# Side-chain swaps in a nanobody against Aplysia ubiquitin carboxyl-terminal hydrolase

A phenylalanine on a loop marked the binding site on the target, ubiquitin carboxyl-terminal hydrolase from Aplysia californica. It lay against the nanobody's framework, beside largely hydrophobic target strands. All structures and binding effects described here were computed, and none was measured.

Target sequence: MASEQRWIPLESNPKVLNKYVHNLGMDAGWNFVDVFGLDPELLAMVPRPAAALVLLFPDDKETVNQLIGEYQSDYPDSLYYTKQTIGNACGTVAIVHALANNENVIPFDAAKHFKTFLEKTKPLNPEERAKHLEQDNLMGAAHGDCAQEGDTQAPSQDEHVKSHFVALVHCNGTLYELDGRKEAPVVHGTTSADTFLEDAAEVVKKFMARDPEI

Starting nanobody: QVQLQESGGGLVQPGSSLRLSCAASGFNFEDSSLHWVRQAPGKGPEWVSIIEGKEGPTNYATSVKGRFSISRDNPSKTLYLQMNSLRPEDSAVYYCARDLGGFVIIVLTGDGKYRGQGTQVTVSS

Predicted complex (target, then binder):
């Protein structure tokens, strides 16, 4: 039914996304790449190191939104977490989480906007960070509203289902799900730089298992 | 457990044809949408084609449209890719993949090493 939307590849999304993040100052040696499956052979197509995983999914009901993992309200200061406001594109929040939690391994050009945004917002709490992000026009030009672009383009038969973005990152050996709509970061166990992609893939499989159509 | 096993690759001359197969088990093959993807040496993965569940519609990347044909045999749980008029730029490791059902996954990576297996297609000039 929504066949055109579901099987149109995301080849244009990484190009647009990569142009956006490079213009914000992310080093050209780092890129977002599509992941076409979670089997070991398909994960092996992903270059290493893998620093973050961003997941887009239909955000339509309780089964998809049930918590997997555990909230950590007392998360470490080194974990950059921001809330999402109505004025923020949900894709922008997920991208900020992916980038901000990898400042120590990804070079960001000090003359470009992301570094300035990060330095200004690091000392702030998640609610204050969200307000600054909402008011930041350069950050707001991102990946479009999660419901309206790429494979979320309005399907011909179904009423458009809201889509949501979350980021999976690792910090101090812990695998975190960062979702600005949730009450706190969510812990999904331990991980390492070397195993992050496989550990994150196992979390994504749990999210997918909540959807009986998969 | 879900298993997908590619075969049918090889070394061929430009203009030749090959047919790749993907044997599947461990999931509802007939209702699943399926993809072919490929990865050339030193490059990121490239989507090639999709066939939707049952005997649904097909679609192709612009680079292969008119030359490649995806098909499925639901009783044998086998996905096929017929590749005609092969060119040197079609040289890659080819993989089949089950559609992610509306989930989209992107990963932030450095430009390091790729480690795939798949089935190798080499078109030598």
């Amino acid at each position: 039914m929504a066949s055109e939307q579901r099987w149109i590849p995301l080849e244009s999304n990484p190009k647009v996304l990569n142009k956006y993040v490079h213009n914000l100052g992310m080093d050209a040696g780092w890129n977002f790449v599509d992941v076409f499956g979670l089997d070991p052979e398909l994960l092996a197509m992903v270059p290493r190191p893998a620093a973050a995983l961003v997941l887009l999914f239909p955000d339509d009901k309780e089964t998809v939104n049930q918590l997997i993992g555990e909230y950590q309200s007392d998360y470490p200061d080194s974990l950059y977490y921001t809330k999402q406001t109505i004025g923020n594109a949900c894709g922008t929040v997920a991208i900020v989480h992916a980038l901000a939690n990898n400042e120590n391994v990804i070079p960001f050009d000090a003359a470009k906007h992301f570094k300035t945004f990060l330095e200004k917002t690091k000392p702030l709490n998640p609610e204050e960070r969200a307000k600054h992000l909402e008011q930041d026009n350069l950050m707001g030009a991102a990946h479009g509203d999660c419901a309206q672009e790429g494979d979320t383009q309005a399907p011909s038969q179904d009423e458009h289902v809201k889509s949501h973005f979350v980021a999976l990152v690792h910090c101090n050996g812990t695998l975190y799900e960062l979702d600005g709509r949730k009450e706190a970061p969510v812990v999904h166990g331990t991980t390492s730089a070397d195993t992050f992609l496989e550990d994150a893939a196992e979390v994504v499989k749990k999210f997918m298992a909540r959807d009986p159509e998969i | 457990q879900v298993q997908l096993q590619e075969s049918g690759g090889g070394l061929v001359q430009p203009g030749s044809s090959l047919r790749l197969s993907c044997a599947a088990s461990g999931f509802n093959f007939e209702d699943s949408s399926l993809h072919w993807v490929r990865q050339a040496p030193g490059k990121g993965p490239e989507w090639v084609s999709i066939i939707e569940g049952k005997e649904g519609p097909t679609n192709y990347a612009t680079s292969v449209k008119g030359r490649f044909s995806i098909s499925r045999d639901n009783p044998s749980k086998t996905l096929y890719l017929q590749m005609n008029s092969l060119r040197p730029e079609d040289s890659a490791v080819y993989y089949c993949a089950r559609d992610l059902g509306g989930f989209v996954i992107i990963v932030l990576t450095g430009d390091g090493k790729y480690r795939g297996q798949g089935t190798q297609v080499t078109v030598s000039s």

Residues were numbered sequentially along each chain, not by an antibody scheme. The phenylalanine, target Phe36, touched binder Val37, Pro45, Trp47 and Ala97. The binder's long CDR3 loop ran between target strands, forming backbone hydrogen bonds with Asn31, Val33 and Val35 on one side and Ala51, Ala52, Val54 and Leu56 on the other. Each mutant was made from, and compared with, the best design so far, called the reference.

## F103Y

The CDR3 swap F103Y scored slightly above the starting design and became the reference. Like phenylalanine, the tyrosine sat among target Leu55, Phe57, Met208 and Ile214. It gave up target Phe207, reached Pro58 and hydrogen-bonded to Asp211. Adding a polar tip while keeping the ring may explain the small gain.

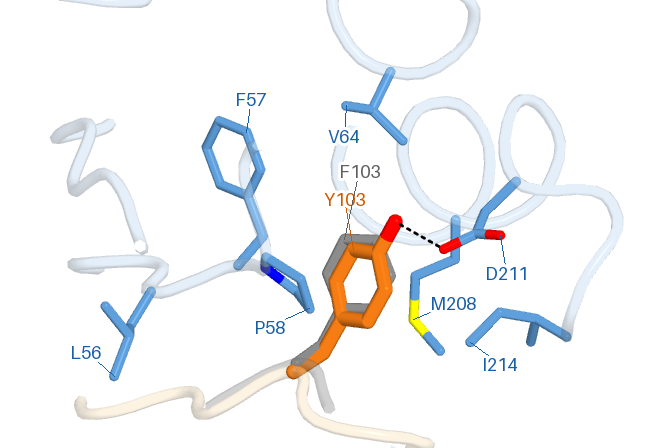
F103Y, with the old side chain in gray, the new one in orange and target residues, including Phe57, Met208 and Asp211, in blue. Only one of the repeated predictions is pictured each time, with dashes for its possible hydrogen bonds; the description keeps to bonds found in a majority of the models.

## G112L

Predicted affinity was lower with G112L. The CDR3 glycine had made a backbone hydrogen bond with target Arg48, whereas leucine lost it and only grazed target Asn31 and Pro47. Binder Gln39 also let go of target Met45. The loop probably needed glycine's small size or flexibility here.

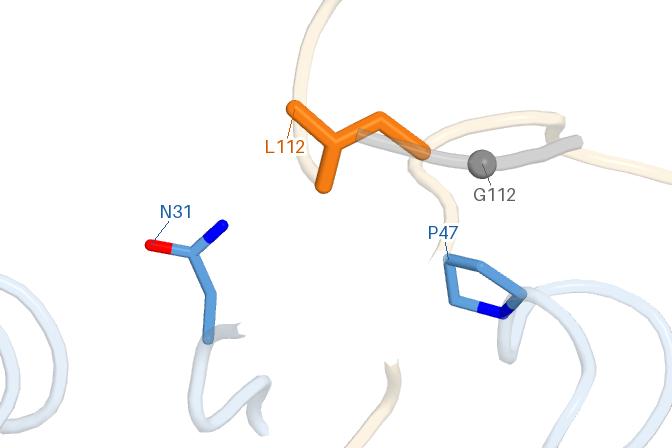
G112L near target Asn31 and Pro47, with the old binder laid onto the new pose.

## I50Y

I50Y, in CDR2, left predicted affinity about the same and was not kept. Isoleucine had touched target Trp7, while tyrosine lay against target Ala154 and Pro155. One peripheral contact seemed to be worth about as much as the other.

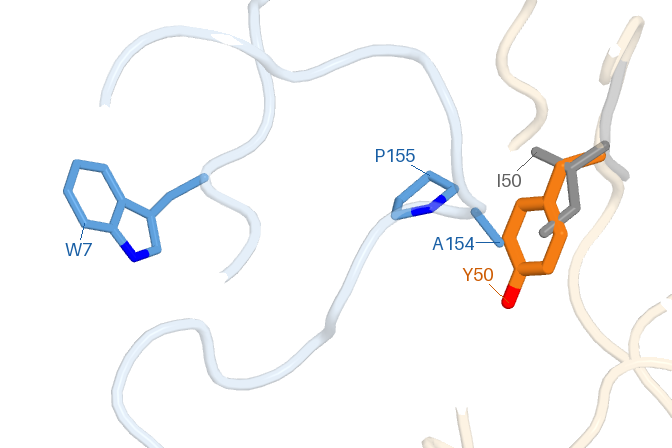
I50Y with target Trp7, Ala154 and Pro155.

## T109R

The CDR3 swap T109R was predicted to diminish binding. Arginine kept the backbone pairing with target Asn31 and spread from target Pro47 onto Val33 and Val46, but lost threonine's additional hydrogen bond to the Asn31 backbone. A charged group may have been poorly suited to this nonpolar patch.

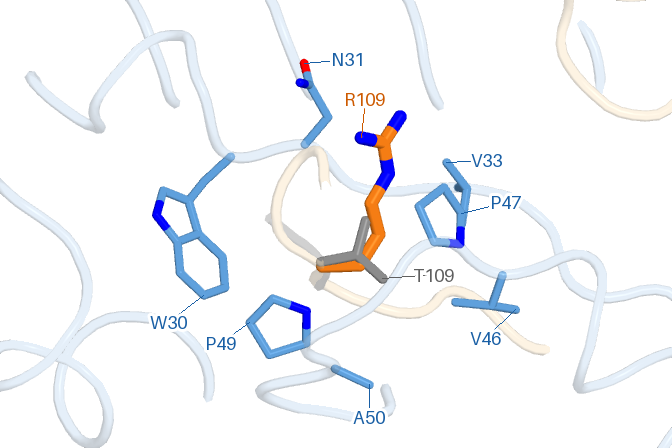
T109R with target Asn31, Val33, Val46 and Pro47.

## V104K + D111K

Predicted affinity was higher with V104K + D111K, and both CDR3 swaps were carried forward. Binder Lys104 retained valine's packing and backbone bond with target Leu56, reached target Ile8 and Ser12, and formed a salt bridge with target Asp34. Binder Lys111 met target Gly29 just as aspartate had. The salt bridge was the most visible change, but either swap, or their shared shift toward positive charge, could have been responsible.

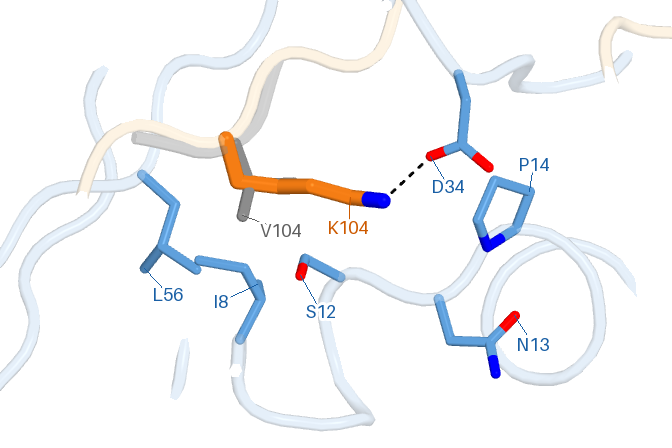
V104K with target Ile8, Ser12, Asp34 and Leu56.

## Y103F + K111D

Y103F + K111D, which restored two starting residues, scored below the reference. The ring at binder position 103 exchanged target Ile214 for Phe207, and binder Asp111 kept the same contacts with target Gly29. These small differences did not explain the decline.

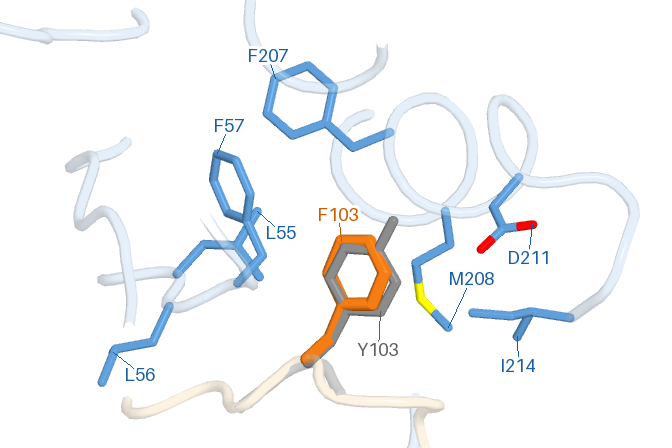
Y103F with target Leu55, Phe57, Phe207, Met208 and Ile214.

## G110P

G110P was predicted to boost binding, and this mutant became the reference. The CDR3 glycine had offered a backbone hydrogen bond to target Pro49. Proline replaced that bond with packing against target Trp30, Arg48 and Pro49, while binder Arg98 gained a salt bridge with target Asp39. The ring plausibly helped by adding nonpolar surface and stiffening the loop.

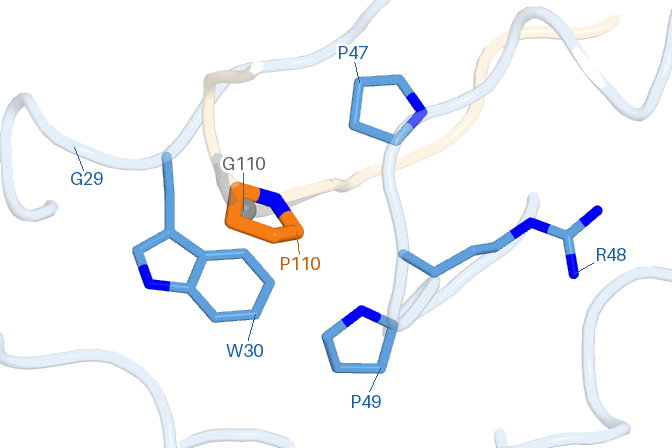
G110P with target Trp30, Arg48 and Pro49.

## Y103F + P110W

With Y103F + P110W, predicted affinity was far lower. Binder Phe103 could not make the hydrogen bond that tyrosine now donated to the backbone of target Phe207. Binder Trp110 touched target Gly29, Trp30 and Pro49 and recovered the backbone bond with Pro49, but left Arg48. The salt bridge to target Asp39 also disappeared. Losing the compact, rigid proline was a plausible cause, although the two swaps were not separated.

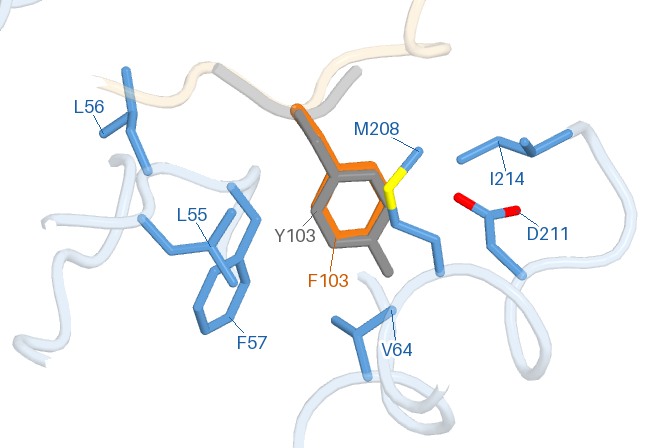
Y103F with target Phe57, Val64, Met208 and Asp211.

## V107F

The V107F mutant scored below the reference. In the middle of CDR3, valine had fitted against target Val35, Val46, Leu53 and Leu197. Phenylalanine kept these and added target Ala50, but neighbouring binder Ile106 lost its packing with target Val54, and the salt bridge to target Asp39 broke. The larger ring may have crowded a space that valine already filled.

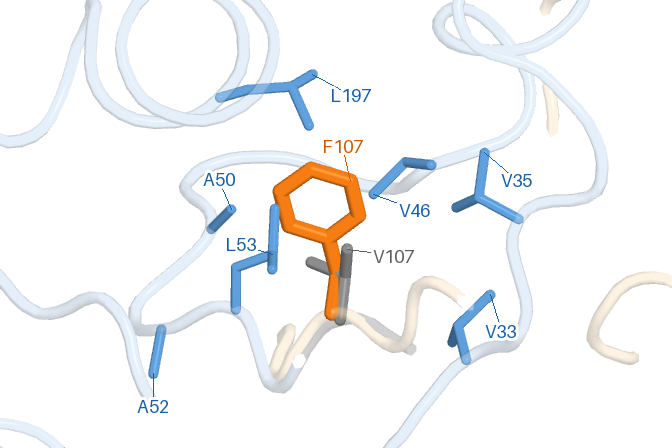
V107F with target Val35, Val46, Ala50, Leu53 and Leu197.

## K104R + I106M

K104R + I106M scored about level with the reference, which stayed in place. Binder Arg104 preserved the salt bridge with target Asp34 and added hydrogen bonds to target Pro9 and Ser12. Binder Met106 stayed on target Phe32 and reached Leu17, but no longer packed against Val33 or Val54. Both positions kept their backbone bonds, and the extra polar contacts brought no net benefit.

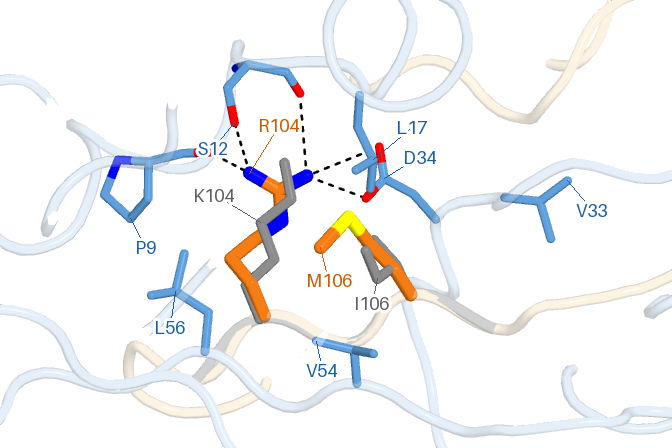
K104R + I106M with target Pro9, Ser12, Leu17, Asp34 and Val54.

## Y103F

On its own, Y103F left predicted affinity essentially unchanged, and tyrosine was retained. Phenylalanine lost the hydrogen bond to target Phe207 but still lay against target Leu55, Phe57 and Met208. The hydroxyl therefore seemed worth little. This pointed toward K111D and P110W as the costlier swaps in the earlier pairs, though the K111D pair had been made from a different reference.

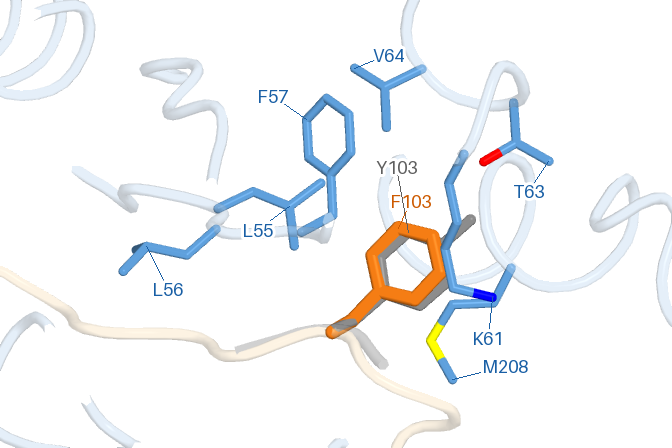
Y103F with target Leu55, Phe57, Lys61, Val64 and Met208.

## K104R + I106P

The pair K104R + I106P was predicted to diminish binding. Arginine again bridged to target Asp34. Binder Pro106 touched target Leu17, Phe32 and Val54 and kept a backbone bond with Val54, but lost Val33. Since arginine had been tolerated alongside methionine, proline was the likelier cause, perhaps because its constrained backbone and missing amide hydrogen suit the middle of a paired strand poorly.

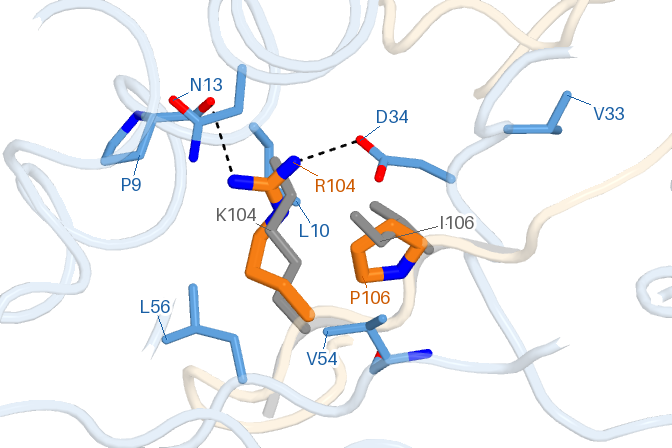
K104R + I106P with target Pro9, Asp34, Val54 and Leu56.

## K104T + I106Q

Predicted affinity held steady with K104T + I106Q, and neither swap was kept. Threonine gave up the salt bridge to target Asp34. Glutamine traded isoleucine's hydrophobic packing for hydrogen bonds to target Asp34 and the Ser12 backbone. The backbone bonds to target Val54 and Leu56 survived. Either glutamine compensated for the losses, or these side chains mattered less than the strand pairing.

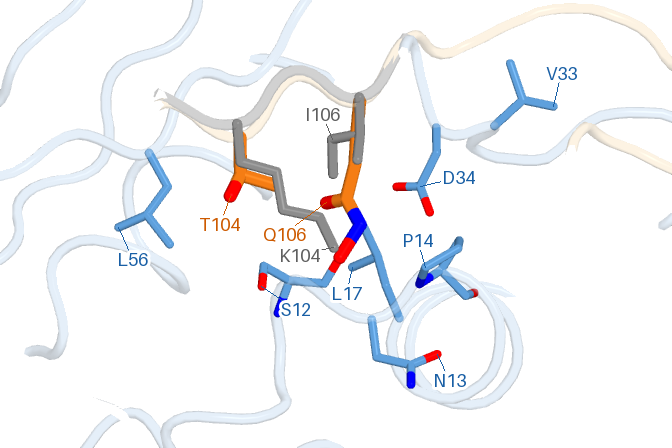
K104T + I106Q with target Ser12, Val33, Asp34 and Leu56.

## I106F + T109P

I106F + T109P scored below the reference. Binder Phe106 packed against target Leu10, Pro14, Leu17 and Asp34 in place of Phe32, Val33 and Val54. Binder Pro109 kept threonine's contacts and added target Val33. Elsewhere, the salt bridge to target Asp39 was lost. The bulky ring, the constrained proline or both may have strained the paired loop.

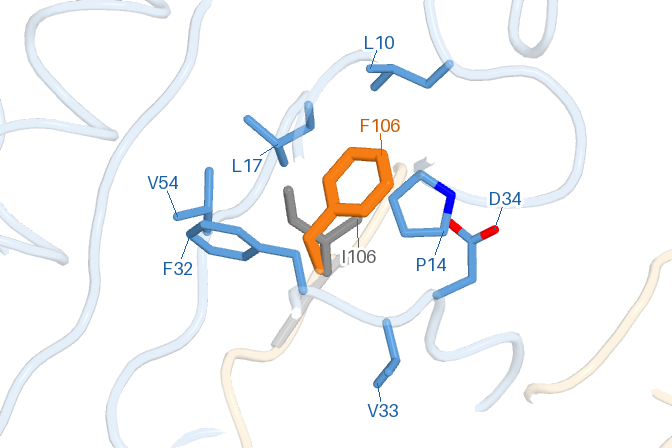
I106F with target Leu10, Pro14, Leu17, Phe32 and Asp34.

## E52L + K111D

Predicted affinity was lower for E52L + K111D. In CDR2, glutamate had rested on target Trp7, whereas leucine merely brushed the target's N-terminus. Binder Asp111 held on to target Gly29 and hydrogen-bonded to Asn31, but lost lysine's bond to the backbone of target Ala28. Aspartate here had again accompanied a decline, suggesting a preference for lysine without isolating it.

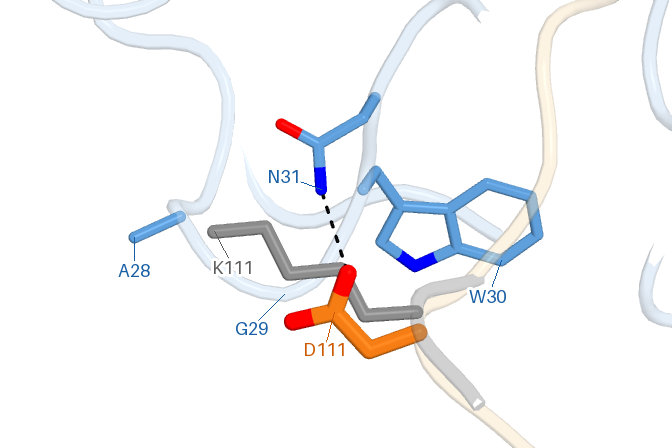
K111D with target Ala28, Gly29, Trp30 and Asn31.

## E30S + T109I

E30S + T109I scored slightly above the reference and replaced it. Binder position 30, in CDR1, had no stable contact with the target before or after. Binder Ile109 kept the backbone bond with target Asn31 and extended the packing from target Val46 and Pro47 to Val33 and Ala50. A better match to this nonpolar patch was a reasonable explanation, though removing the glutamate's charge may also have contributed.

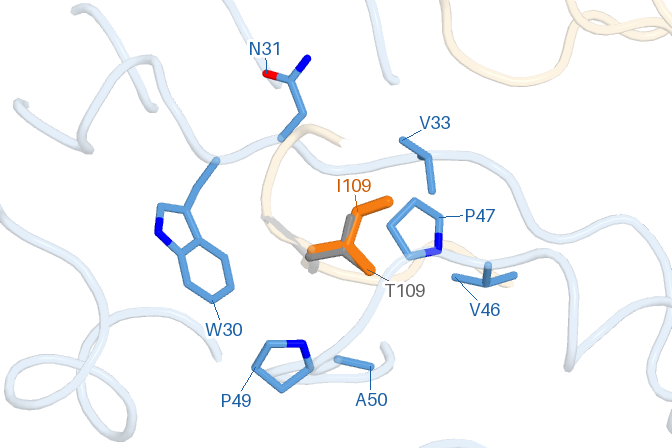
T109I with target Val33, Val46, Pro47 and Ala50.

## I109Q

I109Q made no appreciable difference to predicted affinity, so isoleucine stayed. Glutamine lost target Val46 and Ala50, kept Val33 and Pro47, and added a hydrogen bond to Asn31. That bond may have offset the reduced packing, so the position did not appear to require a strictly hydrophobic residue.

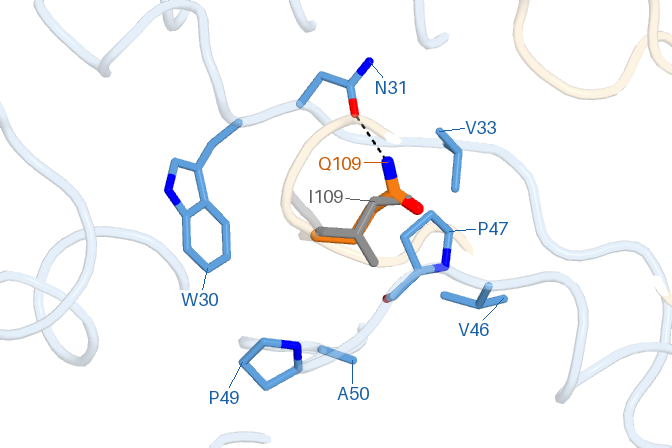
I109Q with target Asn31, Val33 and Pro47.

## Y103F + K104N

The Y103F + K104N mutant scored on a par with the reference and was not adopted. Phenylalanine kept most of the ring's packing but lost target Ile214 and the hydrogen bond to target Phe207. Asparagine stayed paired with target Leu56 without bridging to Asp34. Both polar side-chain interactions thus appeared dispensable in this setting.

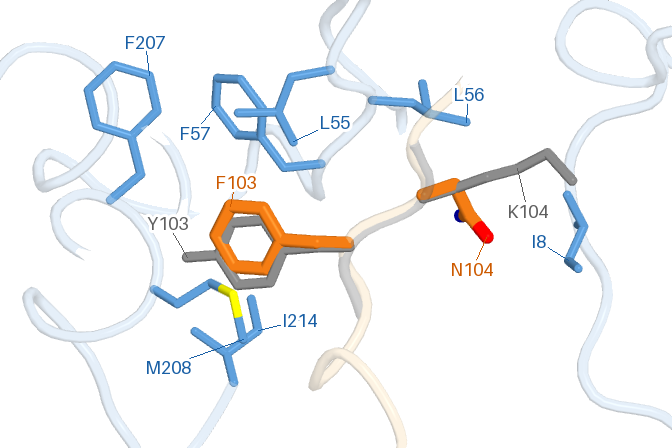
Y103F + K104N with target Ile8, Leu56, Phe57, Phe207 and Met208.

## The final design and what the target favored

The best design was the E30S + T109I mutant, which carried E30S + F103Y + V104K + T109I + G110P + D111K in all. Its predicted affinity was far higher than that of the start, and its interface was modelled with confidence.

Final nanobody: QVQLQESGGGLVQPGSSLRLSCAASGFNFSDSSLHWVRQAPGKGPEWVSIIEGKEGPTNYATSVKGRFSISRDNPSKTLYLQMNSLRPEDSAVYYCARDLGGYKIIVLIPKGKYRGQGTQVTVSS

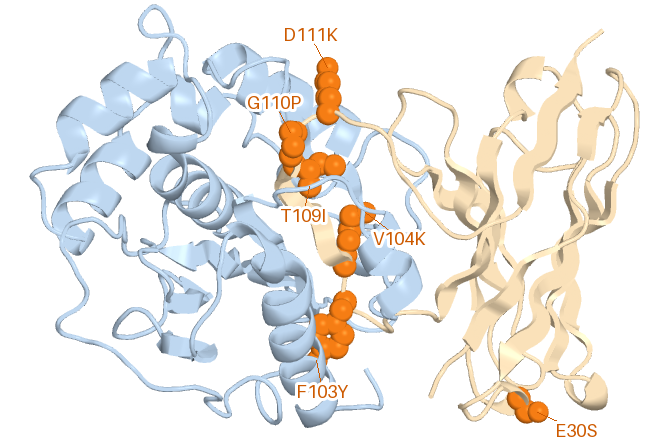
The final complex, with the target in pale blue, the binder in pale orange and the side chains that differ from the start as orange spheres.

The predictions favored a CDR3 that paired its backbone with the target's strands from binder position 104 through 109. Binder Ile105, Val107 and Leu108 supplied aliphatic packing against target residues including Phe32, Val35 and Leu53. Around this segment, binder Val37, Pro45, Trp47 and Leu100 covered target Phe36, binder Tyr95 and Tyr114 lay on target Met45, and binder Arg98 bridged to target Asp39.

Along the binder's loop, the best-scoring designs had an aromatic ring at 103, with at most a slight edge for tyrosine, a small valine at 107, an uncharged isoleucine or glutamine at 109, proline at 110 and glycine at 112. Lysine appeared preferable to aspartate at 111, on the evidence of paired swaps only. Positions 104 and 106 were more permissive: in paired swaps, arginine, threonine or asparagine could stand in for Lys104, and methionine or glutamine for Ile106.

The predictions argued against phenylalanine at binder position 107, arginine at 109 and leucine at 112. Less certainly, because each came with another swap, they also disfavored leucine at 52, proline or phenylalanine at 106, proline at 109 and tryptophan at 110. Overall, they favored side chains that fitted closely around the paired backbone over added bulk or extra hydrogen bonds.